The binder covers a patch of strands and loops on the bacterial cell shape determination protein CcmA, where hydrophobic side chains lie beside a strand with backbone available for pairing. All structures and binding effects described here are computed, and none has been measured.

Target sequence: MIKRVLKKPKEEGGENSEALISGLLGTGSRFEGRISFSGALRIDGVVHGEILCKSGWPSKVIITENAEVEANIVADEVIVSGSLCGNIKAIDRLELRAPGRIEGLVYSSDFSIEDGALFQGECIMIRNLADDEKEAFKLEGFYEIHRQSSIYEDLRKD

Starting binder: SEAARRRRARAKAERFIRQFLAQNADKIWRVEYQYLPETGNPELKFFLEGAKEPAFTFELYVPPEQ

Co-folded model of the target and the binder:
């Protein structure tokens, strides 16, 4: 096991992460993998894989103008100003801001699109899920959503 | 081989940890590493000072050896 301790954060120690982390996923960075997080996550670089919030805490993913994200995403709120391709479960809200672009499948309770942004794909409002889909969606929305990749693959083939 | 995959996973994890800490140096982090033999991928957990739960968990994708 690798352990490392650096400088103490100024004035801010906490039991969970609510601070935005931009340096890891900043412009020019590239990440391929799975991210599990709590609180807020800002992405300014390239991400391929999965971005999944932990249950029990409000979560927000912010994808800025310079970001290129190809990922399945699960969070309470997702705000997109850059390029996003994938299956997105934005439980409470998805906001697509200009000049942002989303291509793929969106599940959300509220979806807004600013003039000048581009959405290509399908949006399924969570209230419109079939009863068995709602149960599976809720059980896996915060814990195990990445284990349903076959459903997302089928929807992306078209 | 398993040893080769484990070595590549560790190298990728060490590189990622170095980058993470350099880009987040204004905070104090505790890092835990685990090799996942089922996938051949390293898993990294980053804890803020005093936290019982990680703020971030990363599984880094390591390509299969050719």
């Amino acid at each position: 096991m690798i352990k490392r301790v650096l400088k103490k954060p100024k004035e801010e120690g906490g039991e969970n992460s609510e601070a935005l982390i931009s340096g890891l996923l900043g412009t020019g960075s590239r990440f391929e993998g799975r991210i599990s997080f709590s609180g807020a996550l800002r992405i300014d670089g390239v991400v391929h894989g999965e971005i999944l919030c932990k249950s029990g805490w409000p979560s927000k993913v912010i994808i800025t103008e310079n970001a290129e994200v190809e990922a399945n995403i699960v969070a309470d709120e997702v705000i997109v100003s850059g390029s996003l391709c994938g299956n997105i479960k934005a439980i409470d809200r998805l906001e697509l801001r200009a000049p942002g672009r989303i291509e793929g499948l969106v599940y959300s309770s509220d979806f807004s699109i600013e003039d000048g942004a581009l959405f290509q794909g399908e949006c399924i409002m969570i209230r419109n899920l079939a009863d068995d889909e709602k149960e599976a969606f809720k059980l896996e929305g915060f814990y195990e959503i990445h284990r349903q990749s076959s459903i997302y693959e089928d929807l992306r083939k078209d | 081989s398993e040893a080769a995959r484990r070595r590549r996973a560790r190298a990728k994890a060490e590189r990622f940890i170095r980058q993470f800490l350099a880009q987040n140096a204004d905070k104090i982090w505790r890092v835990e590493y685990q090799y996942l033999p089922e996938t051949g991928n390293p898993e990294l957990k980053f804890f803020l000072e005093g936290a019982k739960e990680p703020a971030f968990t990363f599984e880094l994708y390591v390509p299969p050896e050719q």

The binder's third strand pairs with the target's E32–S36 stretch, and its first helix lies over target G23, L24 and F31. Each mutant is compared with the parent, the best design so far, which at first is the starting binder.

## Q23E and F58V

What happens when Q23E in the helix accompanies F58V in the third strand? The mutant underperforms in silico. E23 only grazes target S22 and G23, whereas Q23 rested against G23. V58 still meets target F31 and I35 and may fill the space less well than phenylalanine, but either substitution could be responsible.

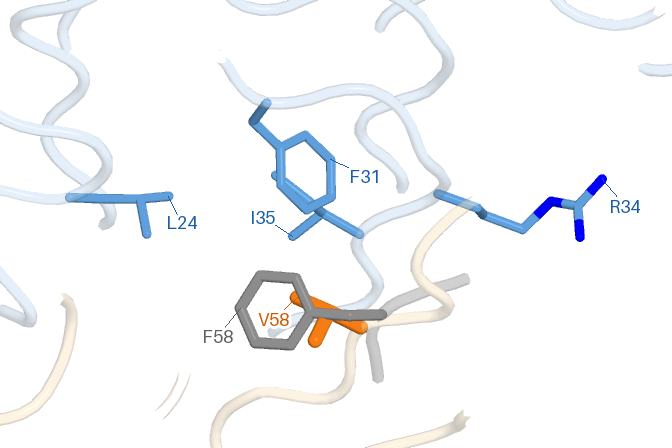
F58V beside target F31 and I35, with the old side chain gray, the new one orange and target residues blue. In every panel, a dashed line is a polar contact in that particular model; a bond that most other predictions lack is treated as absent in the text.

## F58W

How does the larger ring of F58W fare? It ranks worse. W58 keeps target F31 and I35, but the binder moves: its F16 and F20 lose target L24, even as its Q23 and N24 gain hydrogen bonds. The extra bulk may displace the helix.

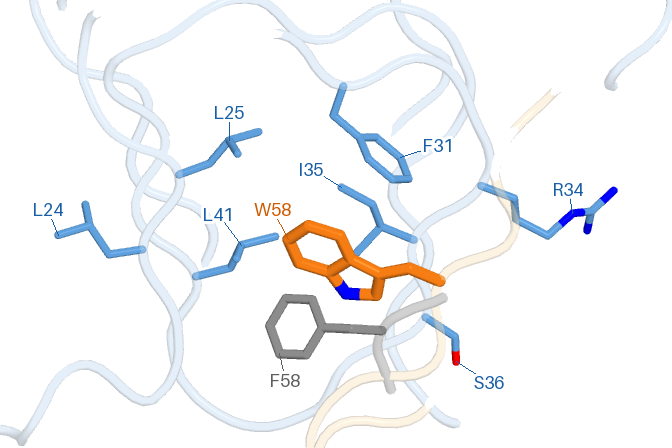
F58W with target L24, F31 and I35.

## T57W and F58I

What about the neighboring strand substitutions T57W and F58I? Together they are predicted to be deleterious. W57 keeps the backbone hydrogen bond to target S36 and adds packing against S36 and I145, while I58 retains F31 and I35. These contacts do not explain the decline, and the two effects cannot be separated.

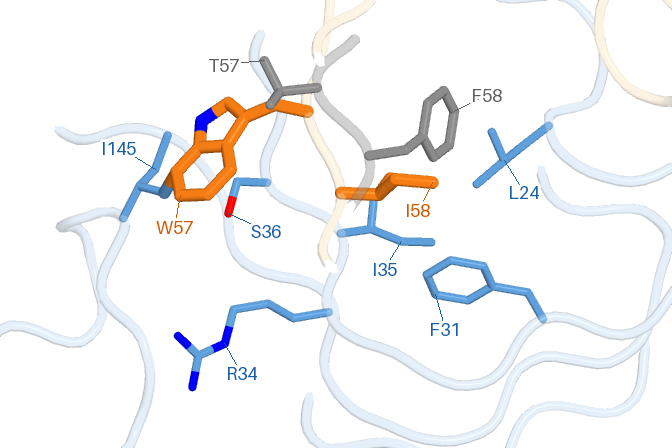
T57W and F58I with target F31, I35, S36 and I145.

## L60P

What does L60P do at the end of the third strand? The mutant ranks worse. L60 lay against target F31, whereas proline merely brushes E32 and G33, and binder F56 changes partners. Proline probably costs hydrophobic cover and, with its constrained backbone, may distort the strand.

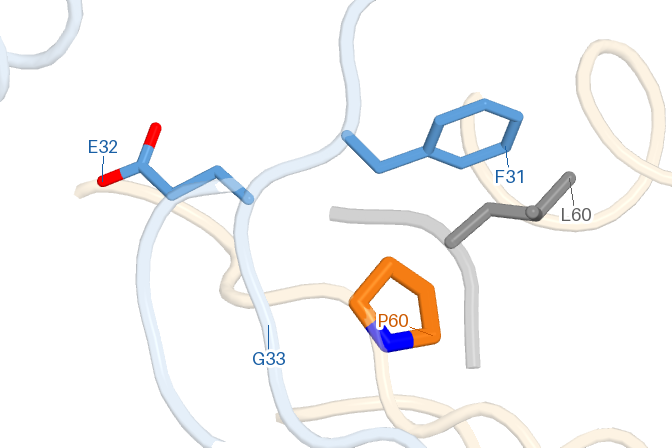
L60P near target F31, E32 and G33.

## F58H

Can the polar ring of F58H stand in for phenylalanine? It underperforms by a wide margin in silico. H58 touches target G33 and I35 and hydrogen-bonds to the R34 backbone, but both it and binder L60 lose target F31. A polar bond seems a poor trade for hydrophobic packing here.

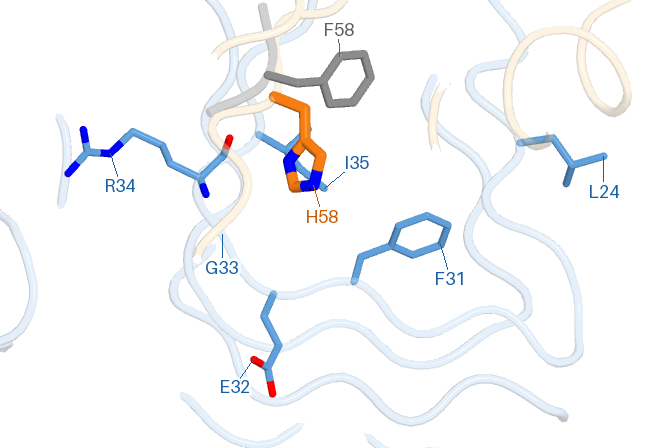
F58H among target F31, G33, R34 and I35.

## E32F

What is the effect of E32F in the binder's first strand? It is predicted to be deleterious. The glutamate hardly reached target I2, and phenylalanine finds no lasting partner. An exposed hydrophobic ring may be unfavorable, though the contacts offer no clear cause.

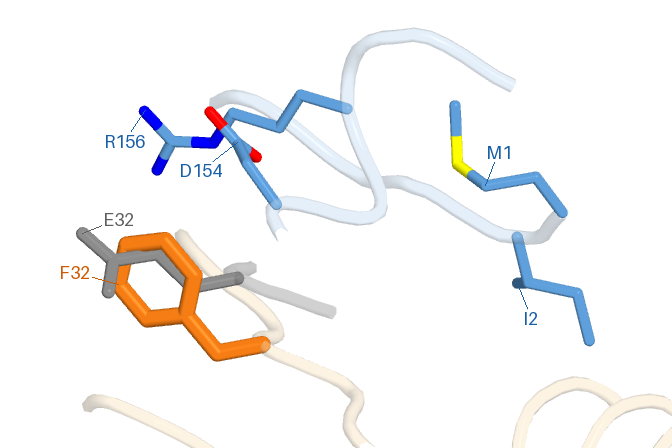
E32F with target M1, I2, D154 and R156.

## Q23L and F56Q

How do Q23L in the helix and F56Q in the third strand fare together? They rank far worse, and the binder can no longer be placed reliably. In the parent, Q23 meets target G23 and F56 lies against I21 and F37. Losing that aromatic ring is a plausible cause, but this pair does not isolate it.

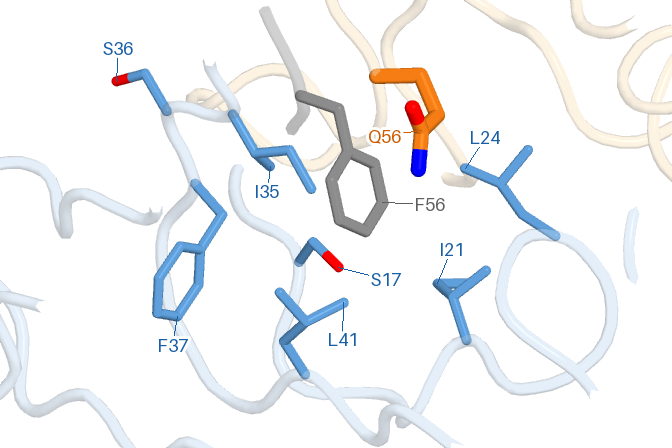
F56Q laid onto the parent's pose, near target I21, F37 and L41.

## T57I

What follows from T57I in the pairing strand? The mutant outperforms the parent in silico and takes its place. The backbone bond to target S36 persists while the binder resettles: its F16 and F20 move from target L24 to L25, and its Q23 leaves G23 to hydrogen-bond with the G26 backbone. Isoleucine keeps threonine's strand-favoring branch near the backbone while replacing the hydroxyl with hydrocarbon, which may support this arrangement.

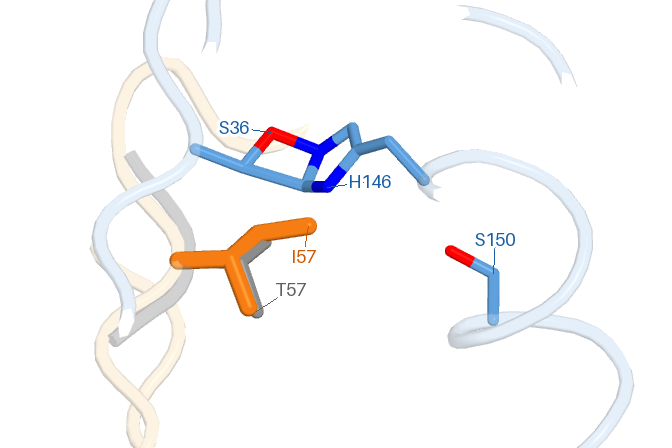
T57I with target S36, H146 and S150, the old binder laid onto the new pose.

## N24R and L36S

What comes of N24R in the loop after the helix, plus L36S in the first strand? The pair is predicted to be deleterious. N24 touched target G23 and L24 and bonded to the L24 backbone, whereas arginine turns to the I21 backbone and S22. S36 in the binder gives up leucine's contact with target Y152, and binder K27 loses target S22. Either substitution could account for the decline.

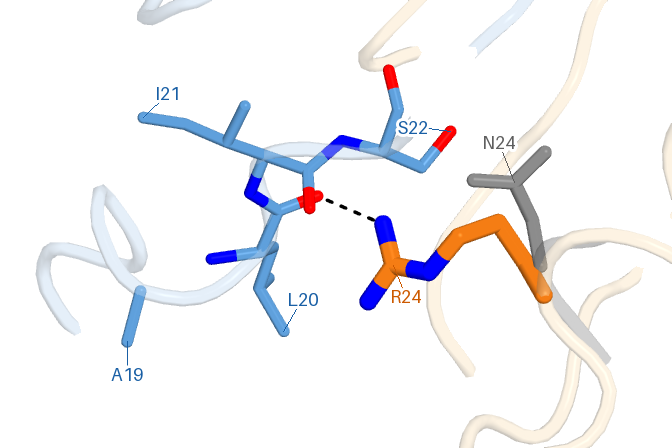
N24R with target I21 and S22, the old binder laid onto the new pose.

## K27Q

How does K27Q, in the same loop, compare? It ranks worse. Lysine rested against target S22, but glutamine only skims L20. Binder F16 and F20 slip back from target L25 to L24, and the bond to G26 disappears, suggesting that lysine helps hold the helix in position.

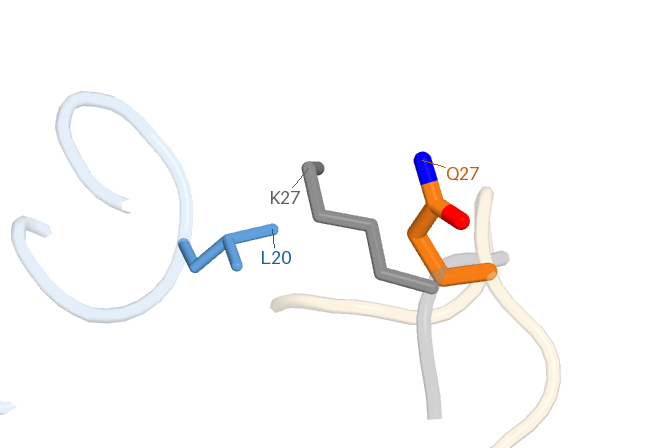
K27Q near target L20, the old binder laid onto the new pose.

## I57L

Does I57L, a swap between isomers, matter? It is predicted to be strongly deleterious. The backbone bond to target S36 survives, yet the helix loses target L25 and G26. Leucine branches farther from the backbone than isoleucine or threonine, so shape probably matters more here than hydrophobicity alone.

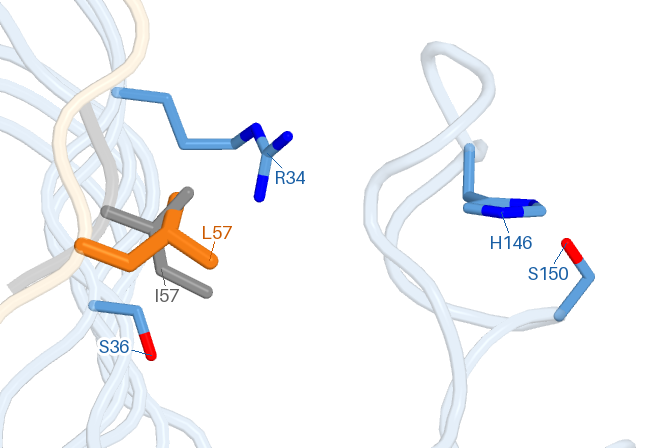
I57L with target R34, S36, H146 and S150.

## F56E

What does F56E do to the third strand's interface? The mutant ranks far worse, with no trustworthy model of the complex. The parent's F56 lies against target S22, G23 and F37. Burying a carboxylate there would be costly, and together with the earlier glutamine mutant this suggests a need for a hydrophobic side chain.

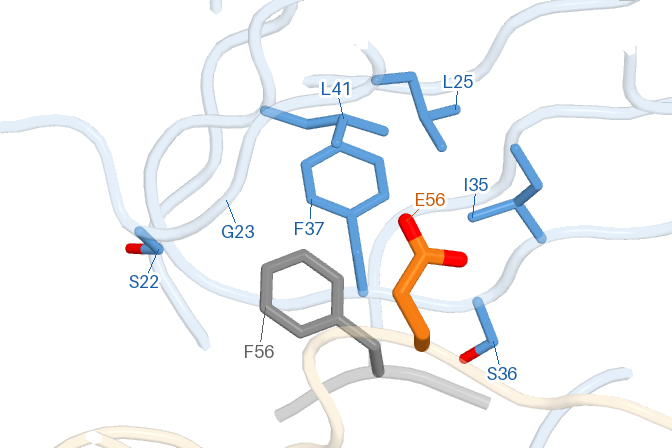
F56E laid onto the parent's pose, near target S22, G23 and F37.

## A55S

What about A55S, at the start of the third strand? It is predicted to be beneficial and is carried forward. Like alanine, serine makes a backbone hydrogen bond with target S38. Binder L48 takes up the contact with target S22 as binder K27 loses it. The hydroxyl has no evident partner, so the gain remains unexplained.

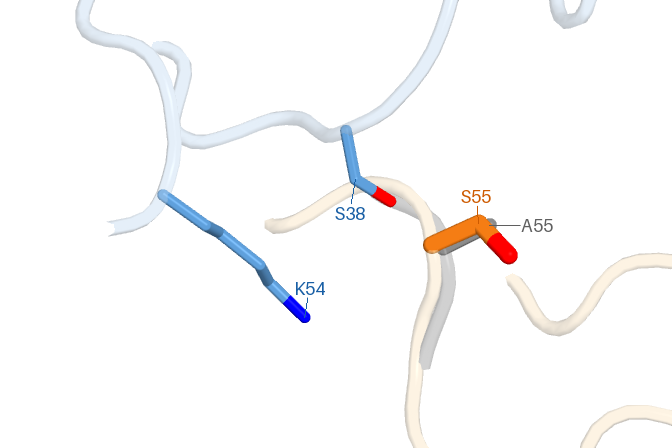
A55S with target S38 and K54, the old binder laid onto the new pose.

## F20W

How does the helix respond to F20W? The mutant severely underperforms in silico, and its placement on the target is uncertain. F20 sits against target L25 in the parent, and there may be too little room for tryptophan's larger ring system.

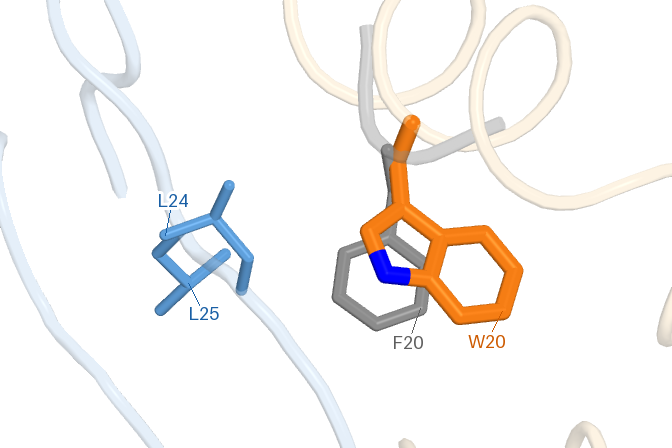
F20W laid onto the parent's pose, beside target L24 and L25.

## I28K and L48F

What results from I28K in the loop and L48F in the second strand? The mutant ranks better and becomes the parent. Position 28 has no stable target contact before or after. F48 meets target I21, a fitting hydrophobic partner, where leucine met S22. Binder K27 now hydrogen-bonds to both the backbone and side chain of target S22, although the Q23 bond to target S29 and Y61 packing against target G33 are lost. Neither substitution can be credited alone.

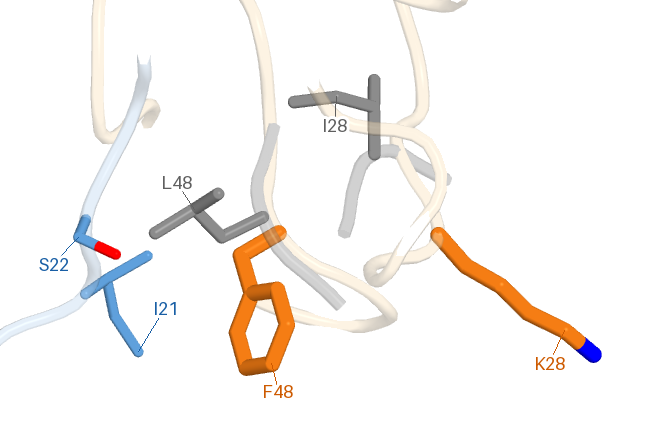
L48F and I28K with target I21 and S22.

## S55N

Does S55N change the picture at the strand's start? It is predicted to be neutral, so serine stays. Asparagine keeps the backbone bond to target S38 and also touches I21, while binder I57 adds packing against target S36. Extra contacts evidently need not improve the prediction.

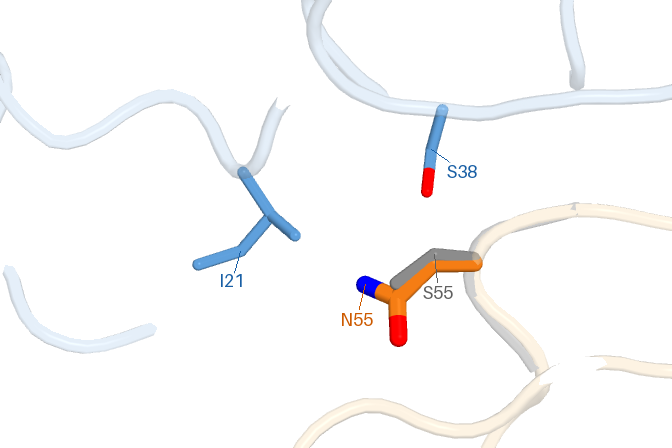
S55N with target I21 and S38.

## P54K

What is the effect of P54K, in the loop before the third strand? The mutant underperforms in silico. Proline's backbone hydrogen-bonded to target K54, whereas the new lysine lies against target I21 and W57. Binder S55 picks up a bond to target K54, but binder K27 loses its bond to the target S22 side chain. Proline's rigidity may help organize this loop.

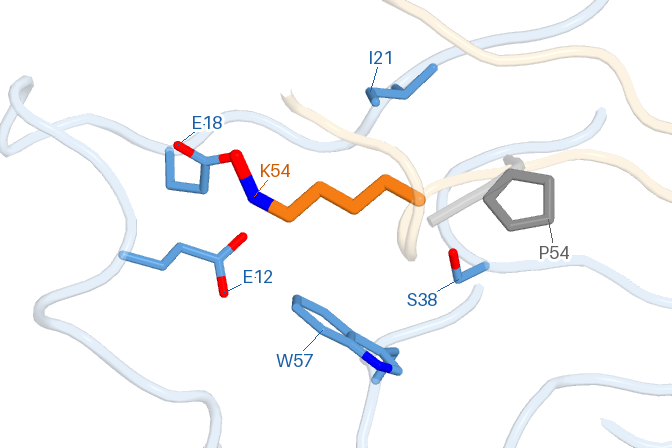
P54K with target I21, S38 and W57, the old binder laid onto the new pose.

## What the target wants

The best design carries I28K, L48F, A55S and T57I. It ranks far better than the starting binder, and its interface is predicted with confidence.

Final binder: SEAARRRRARAKAERFIRQFLAQNADKKWRVEYQYLPETGNPELKFFFEGAKEPSFIFELYVPPEQ

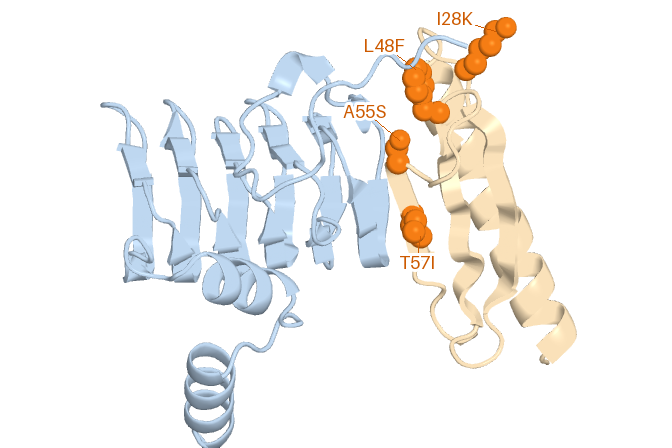
The final complex, with the target pale blue, the binder pale orange and side chains that differ from the start as orange spheres.

The predictions favor a binder whose residues 55, 57, 59 and 61 pair through their backbones with target S38, S36, R34 and E32. Isoleucine is preferred at 57, and serine or asparagine suits 55. The side chains in between supply hydrophobic packing: F56 against target F37, A40 and L41, F58 against L25, F31 and I35, and L60 against F31.

Alongside this strand, binder F16 and F20 cover target L25, and F48 meets target I21. The polar binder residues Q23, N24 and K27 bond to the target backbone from S22 to T27. Of these, only K27 is tested alone, and it is favored over glutamine.

The predictions argue most strongly against polar replacements at binder positions 56 and 58, tryptophan at 20 and leucine at 57. They also disfavor tryptophan at 58, proline at 60, lysine in place of P54 and phenylalanine at 32.